Side-chain swaps in a nanobody designed against arsenate reductase

The target is a gammaproteobacterial arsenate reductase (glutaredoxin type): MKIYFNPNCSKCRHAVAQLDENGTEYEVVRYLEDPISPAEVSDLIDMLADPLEDLVRKDQHFRDLGLVASDYLTKEAVVSLLSTHPKLMQRPIIVRDGVAAIARTPEKVEELAS

The starting binder is a nanobody of 115 residues: EVQLVESGGGLVQAGESLRLSCAASGSLASANAVGWYRQPPGKQREGVAAIIFRNRTLYAESVKGRFAISKANAKNTVYLQMNSLRPEDTAVYYCKVIIRGRGYWGQGTQVTVSS

Backbone model:
């Protein structure tokens, strides 16, 4: 099991703490320190159980770049955006048994980990 | 190539039930995940329910306790039982499966819930 992790994200820290408390084995992927390739983003999208649109954060950074949410509805557009602006990728992402999912609640972390 | 065909949509009154079916052209026994998504009018597509590895289920908060996803491997079919329907459940509903790390989508079925 892998977790795509940002140490500055409280949801990421809470997810890892929950996995540790439950004794779950996992590998941490620090995608902001070790950038993931366009091919790796493409593979995440292919395995994603969540809607593609949820993978792109529409936060202040997104708005500061002047981006428009309706431009990021295709796999190709999302791959291009996230491989150049990895801070805009939603997190944490848990990858297990050929499925990738955004895990931002304790309940969803539990369903993906157990 | 896996083909998915959704059925069971239609027009119903609030409080009624519908059951959606998604027939797959290939075996679902080896699927990594199966799921239902919906696109409400004028909104982006959202996840509704999924069965992932080890038969674990995921539900959107807005449908918990009202909707139930199931899979019949012998029939290569995914179901969504939708109870206590509300006008905000009005959407095109899509089936998705993930097989060997690749996602496949159906063309969708319309569900309309009148008040």
């Amino acid at each position: 099991m892998k977790i795509y992790f940002n140490p500055n994200c409280s949801k990421c820290r809470h997810a890892v703490a929950q996995l540790d408390e439950n004794g779950t084995e996992y590998e941490v992927v620090r995608y902001l320190e070790d950038p993931i390739s366009p091919a790796e983003v493409s593979d995440l999208i292919d395995m994603l159980a969540d809607p593609l649109e949820d993978l792109v954060r529409k936060d202040q950074h997104f708005r500061d770049l002047g981006l428009v949410a309706s431009d990021y509805l295709t796999k190709e557009a999302v791959v291009s955006l996230l491989s150049t602006h990895p801070k805009l990728m939603q997190r944490p992402i848990i990858v297990r048994d050929g499925v990738a999912a955004i895990a931002r609640t304790p309940e969803k972390v539990e369903e993906l980990a157990s | 190539e896996v083909q998915l065909v959704e059925s069971g949509g239609g027009l119903v009154q609030a409080g009624e039930s519908l059951r959606l079916s998604c027939a797959a052209s290939g075996s679902l026994a080896s699927a990594n995940a199966v799921g239902w998504y919906r696109q409400p009018p004028g909104k982006q597509r959202e996840g509704v329910a999924a069965i992932i590895f080890r038969n674990r289920t995921l539900y959107a908060e807005s449908v918990k306790g009202r909707f139930a996803i199931s899979k019949a491997n012998a029939k290569n079919t995914v179901y969504l039982q939708m109870n206590s329907l509300r006008p905000e459940d009005t959407a095109v509903y899509y089936c998705k499966v993930i097989i060997r790390g690749r996602g496949y989508w159906g063309q969708g079925t319309q569900v309309t819930v009148s008040s």

The site has two neighboring parts. The nanobody's CDR3 and framework residue Y37 meet the target's D46 to P51, where a helix runs into a loop. CDR1 and CDR2 cover the target's R96 to V99, and CDR2 also reaches its C-terminal end, from K108 to S114. Residues are numbered sequentially along each chain, without an antibody numbering scheme.

Nothing here has been measured: all structures and all effects on binding are computed. Each mutant is built from, and compared with, the best design so far, called the parent. Swaps always refer to the nanobody.

1. I98Y, in CDR3, is strongly disfavored by the calculation. The parent's isoleucine rests against the target's M47, a natural pairing of nonpolar side chains. With tyrosine there is no reliable model of the complex, so the new contacts are unknown, but the ring may be too large for the space.

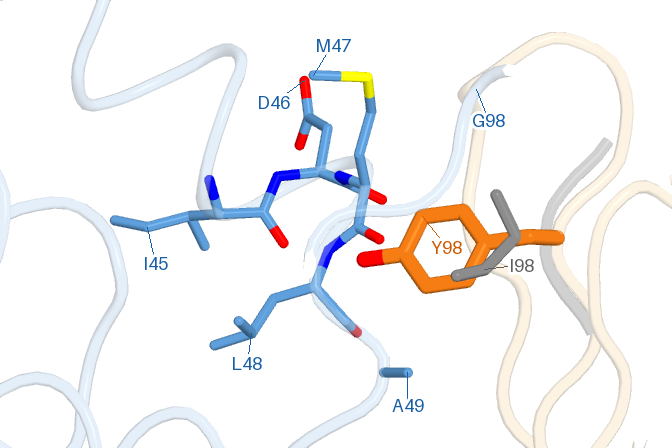
I98Y laid onto the parent's pose near the target's D46 to A49, with the old side chain gray, the new one orange and target residues blue. Throughout, dashed lines are the polar contacts of just the one model drawn; only those that persist from model to model count as bonds in the text.

2. R102K, also in CDR3, leaves the score essentially unchanged. Arginine only grazes the target's D46, and lysine does the same. Both are long and positively charged, so the swap probably alters little at this edge of the interface. The parent keeps R102.

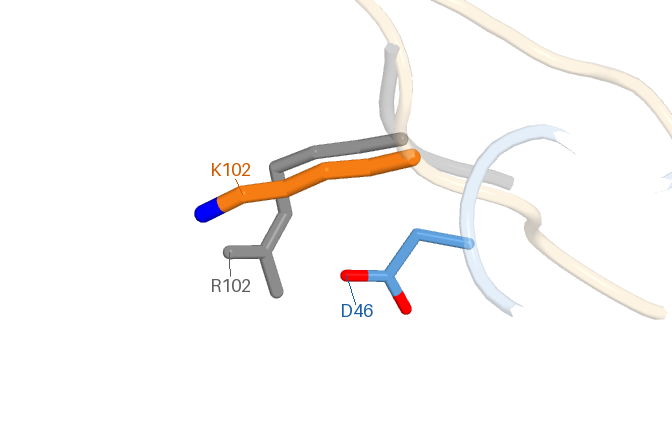
R102K beside the target's D46.

3. With R56S in CDR2, the nanobody is expected to be a much weaker binder. Arginine lies against the target's last residue, S114, and hydrogen-bonds to it. Serine can form hydrogen bonds too, but it is uncharged and may be too short to reach. The mutant's placement on the target is too uncertain to confirm this.

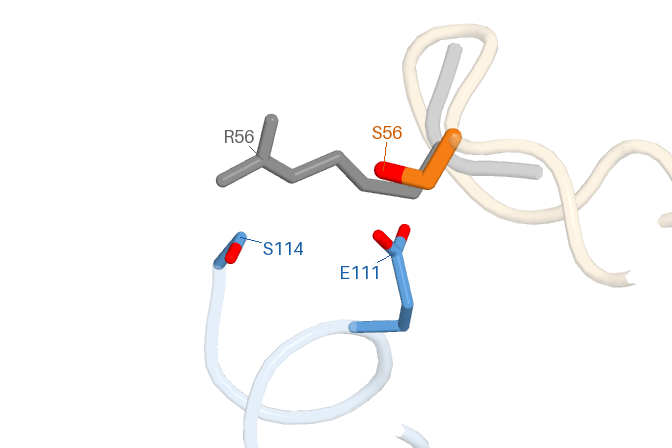
R56S with the target's E111 and S114.

4. R54N, in CDR2, makes no real difference to the calculation. The parent's arginine sits close to the target's R96, positive charge beside positive charge. Asparagine removes that pairing and just brushes R96 and S114. Perhaps the repulsion is mild, or the relief is offset by a looser fit. R54 stays.

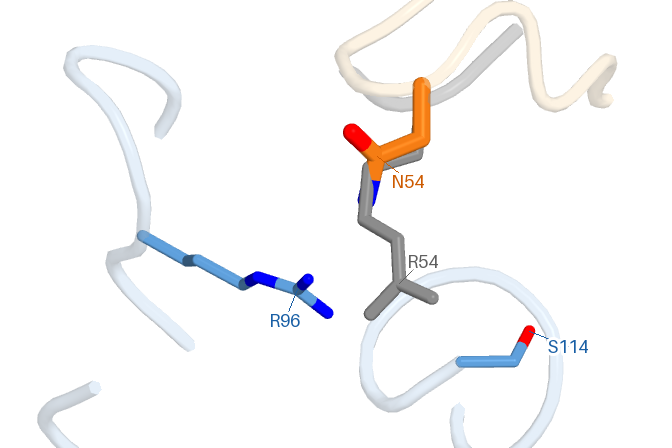
R54N near the target's R96 and S114.

5. F53I, in CDR2, is predicted to destabilize the complex. Phenylalanine lies against the target's R96, D97, V99 and L112, spanning the gap from the strand region to the C-terminal helix. Isoleucine keeps the first three but loses L112. Being nonpolar seems insufficient here without the reach of a ring.

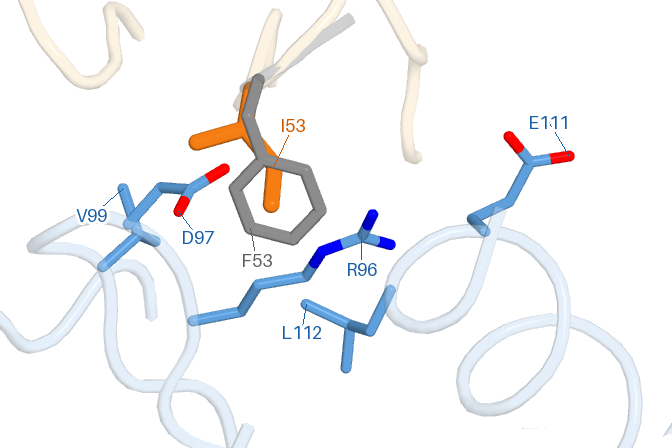
F53I among the target's R96, D97, V99 and L112.

6. F53W is inferior to the parent by the score. Tryptophan keeps all four of phenylalanine's partners and adds a hydrogen bond to the backbone of the target's L112. However, the nanobody's neighboring I52 loses its own contact with L112. The double ring may cost more in the surrounding fit than its new bond returns.

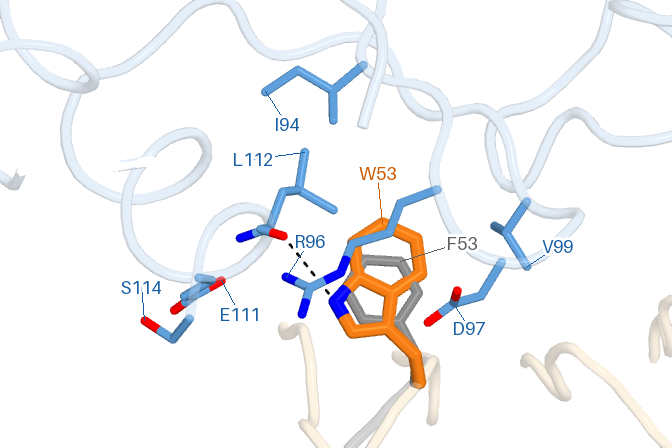
F53W with the target's R96, D97, V99 and L112.

7. The calculation disfavors I98V. Valine, one carbon smaller than isoleucine, still touches the target's M47, while over in CDR2, I52 loses contact with the target's L112. A smaller side chain may fill the spot less well and let the nanobody settle differently. Together with the tyrosine mutant, this suggests a narrow size preference.

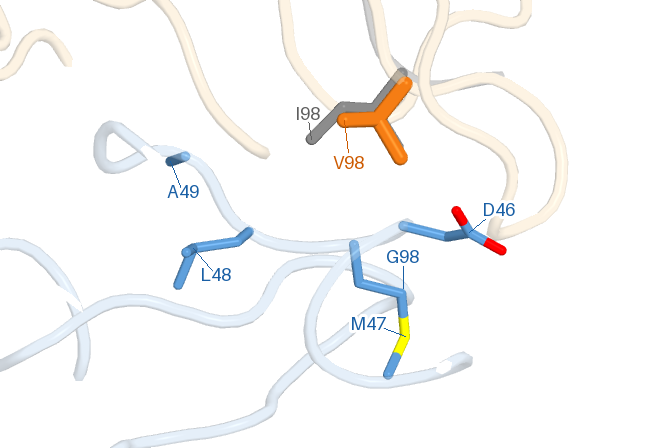
I98V beside the target's M47 and its neighbors.

8. A33I, in CDR1, is predicted to destabilize the complex severely. Alanine makes only glancing contact with the target's V99, whereas isoleucine presses against both A49 and V99. The chemistry suits these nonpolar partners, but the nanobody's adjacent N32 loses its contact with the target's G98. Isoleucine may overfill the space and displace the loop.

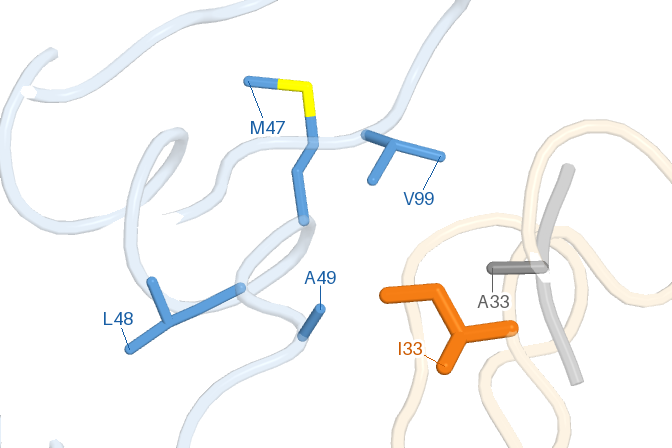
A33I with the target's M47, L48, A49 and V99.

9. F53Y is superior by the score. Tyrosine retains the contacts with the target's R96, D97, V99 and L112 and adds a hydrogen bond to the L112 backbone, presumably through its hydroxyl. Tryptophan also bonds to that backbone, so the advantage likely lies in doing so with a slimmer ring that spares I52's contact. This mutant becomes the parent.

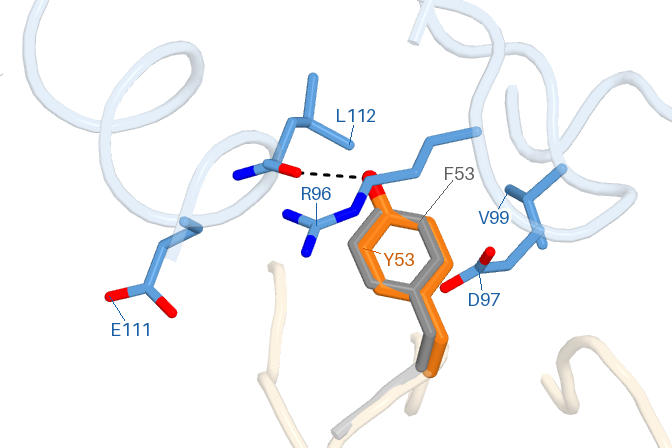
F53Y among the target's R96, D97, V99 and L112.

10. I52L, in CDR2, is expected to give a weaker binder. Isoleucine and leucine both sit against the target's L112, so the contacts don't explain the drop. The two have the same size but branch at different carbons, and shape may matter here.

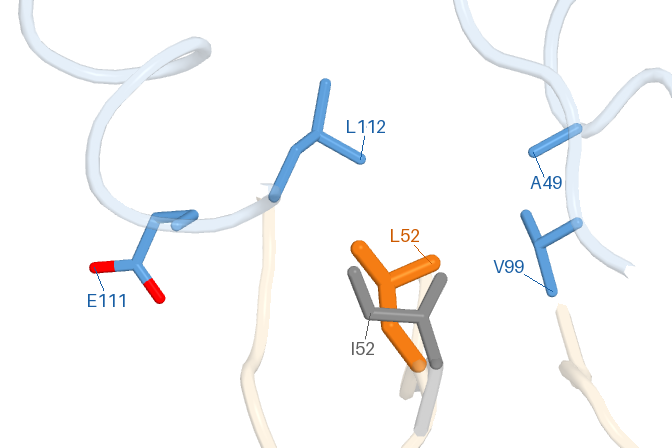
I52L near the target's V99 and L112.

11. G101P, in CDR3, is disfavored by the calculation. Glycine lightly touches the target's D46, M47 and G98, and proline keeps only the faint contact with D46. Glycine allows backbone angles that proline's ring forbids, and the loop may need that freedom to lie close to the target.

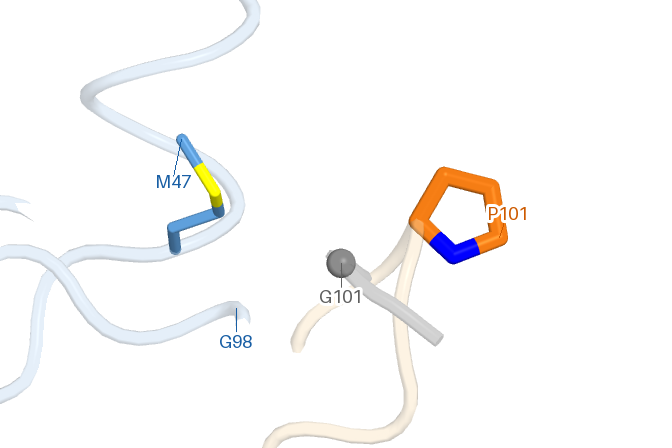
G101P near the target's M47 and G98.

12. L58N, in CDR2, is far inferior by the score. Leucine lies against the target's K108 and E111, charged residues whose carbon stems can offer a nonpolar surface. Asparagine trades this for a hydrogen bond to E111, and the nanobody's R56 picks up one to S114. The new bonds apparently cannot repay the lost packing, perhaps because water competes for them.

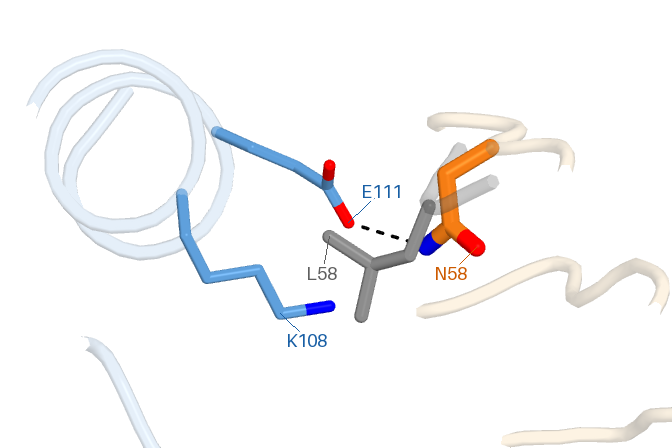
L58N with the target's K108 and E111.

13. L58I is predicted to destabilize the complex. Isoleucine is nonpolar like leucine, yet only skims the target's K108, E111 and L112, and R56 again gains a hydrogen bond to S114. Branching nearer the backbone probably holds its bulk away from the helix. The penalty is milder than asparagine's, suggesting that both chemistry and shape count.

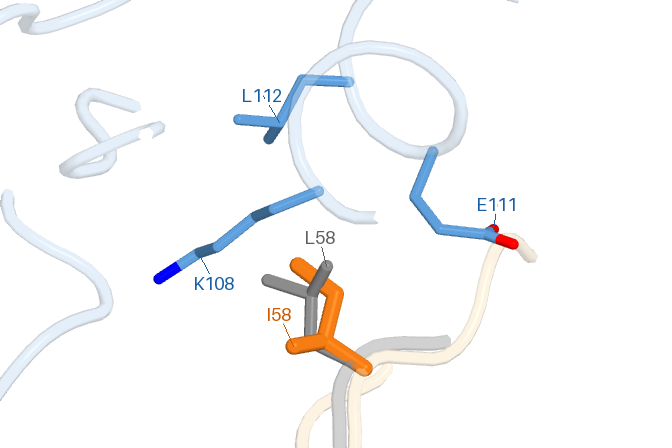
L58I with the target's K108, E111 and L112.

14. I98Y, now made on the parent carrying Y53, is again heavily disfavored by the calculation. Isoleucine's contact with the target's M47 gives way to a complex that cannot be modelled with confidence. The change in CDR2 does not appear to make room for a ring in CDR3.

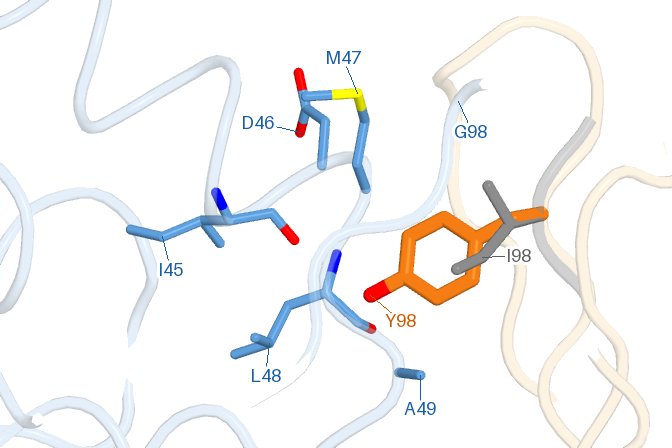
I98Y laid onto the pose of the Y53 parent, near the target's D46 to A49.

15. With A33V, the nanobody is expected to be a much stronger binder. Valine turns alanine's slight touch on the target's V99 into firm contact with A49 and V99. Elsewhere, the nanobody's I52 gains the target's V99 and L58 gains L112, while Y37 loses D50 and K96 loses its hydrogen bond to the L48 backbone. Isoleucine reached the same two partners, though on the F53 parent, so the likely difference is that valine fills the space without crowding it. This mutant becomes the parent.

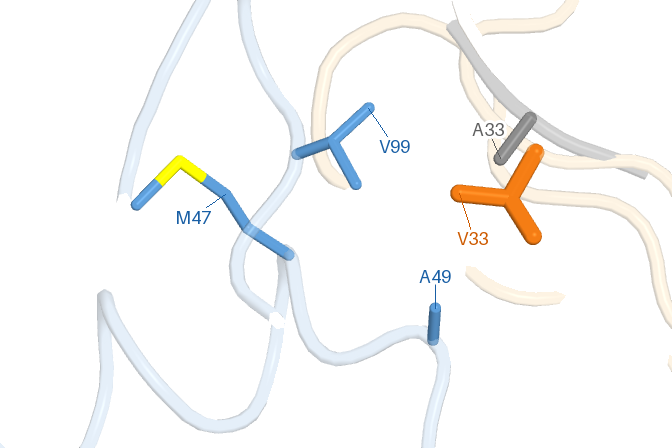
A33V with the target's M47, A49 and V99.

16. R54Y is far inferior by the score. In this parent, arginine still sits near the target's R96, but it also hydrogen-bonds to the backbone of S114. Tyrosine loses that bond and only grazes R96 and D97. The nanobody shifts on the target, and its L58 comes away from L112. Since the smaller asparagine was tolerated on an earlier parent, the ring's bulk may matter more than the lost charge.

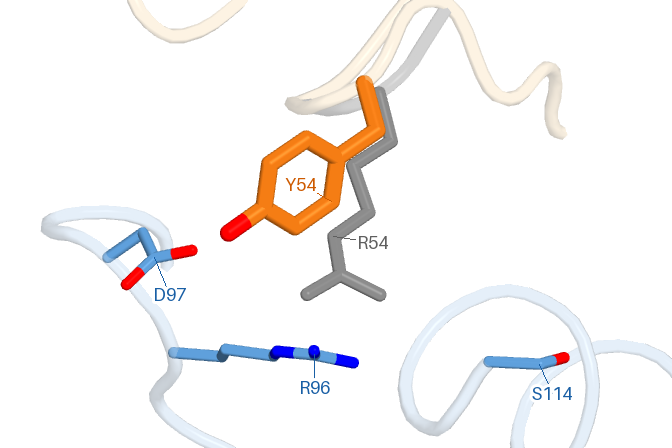
R54Y near the target's R96, D97 and S114.

17. R56Y is predicted to destabilize the complex greatly. In this parent, arginine forms a salt bridge with the target's E111 and lies against S114. Tyrosine, like serine before it, yields no trustworthy model of the complex. With both a small and a large neutral residue faring badly, a long, positive side chain seems to suit this acidic end of the target.

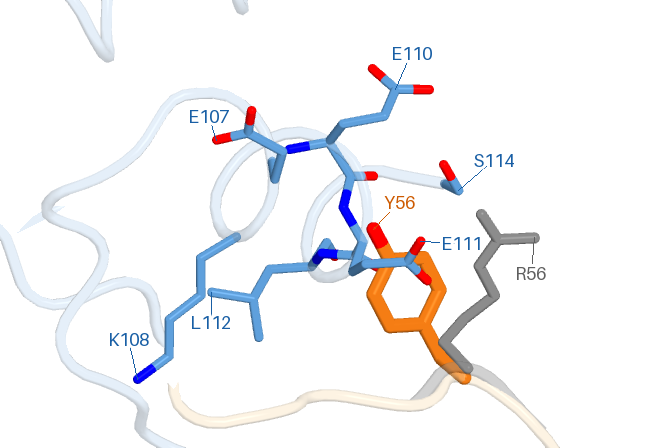
R56Y laid onto the parent's pose near the target's E111, L112 and S114.

The best design overall carries two swaps, F53Y and A33V. It is far superior to the start by the score, and its interface is modelled with confidence.

Its sequence is: EVQLVESGGGLVQAGESLRLSCAASGSLASANVVGWYRQPPGKQREGVAAIIYRNRTLYAESVKGRFAISKANAKNTVYLQMNSLRPEDTAVYYCKVIIRGRGYWGQGTQVTVSS

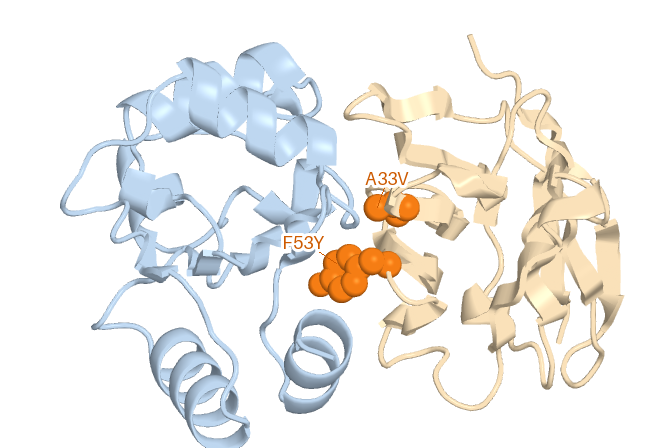
The whole final complex, with the target pale blue, the nanobody pale orange and the changed side chains, V33 and Y53, as orange spheres.

What the predictions favor against this target is a closely fitted nonpolar center. The target's A49, V99 and L112 are best met by valine at the nanobody's position 33, isoleucine at 52 and tyrosine at 53, which also hydrogen-bonds to the L112 backbone. Leucine at 58 covers the target's K108, E111 and L112, and isoleucine is the preferred size at 98, which starts out against M47. The framework's Y37, never varied, contacts the target's A49 and P51 and bonds to the A49 backbone.

Around that center, the predictions favor arginine at 56, paired with the target's E111, and a flexible glycine at 101. There is some latitude at 102, which accepts lysine, and at 54, which accepts asparagine, at least in the starting design.

They advise against excess bulk, such as isoleucine at 33, tryptophan at 53 or tyrosine at 54 or 98, and against giving up the charge at 56. They also disfavor trading the packing at 58 for a hydrogen bond. Even exchanges among valine, leucine and isoleucine change the predicted outcome, so size and branching deserve as much attention as chemical class.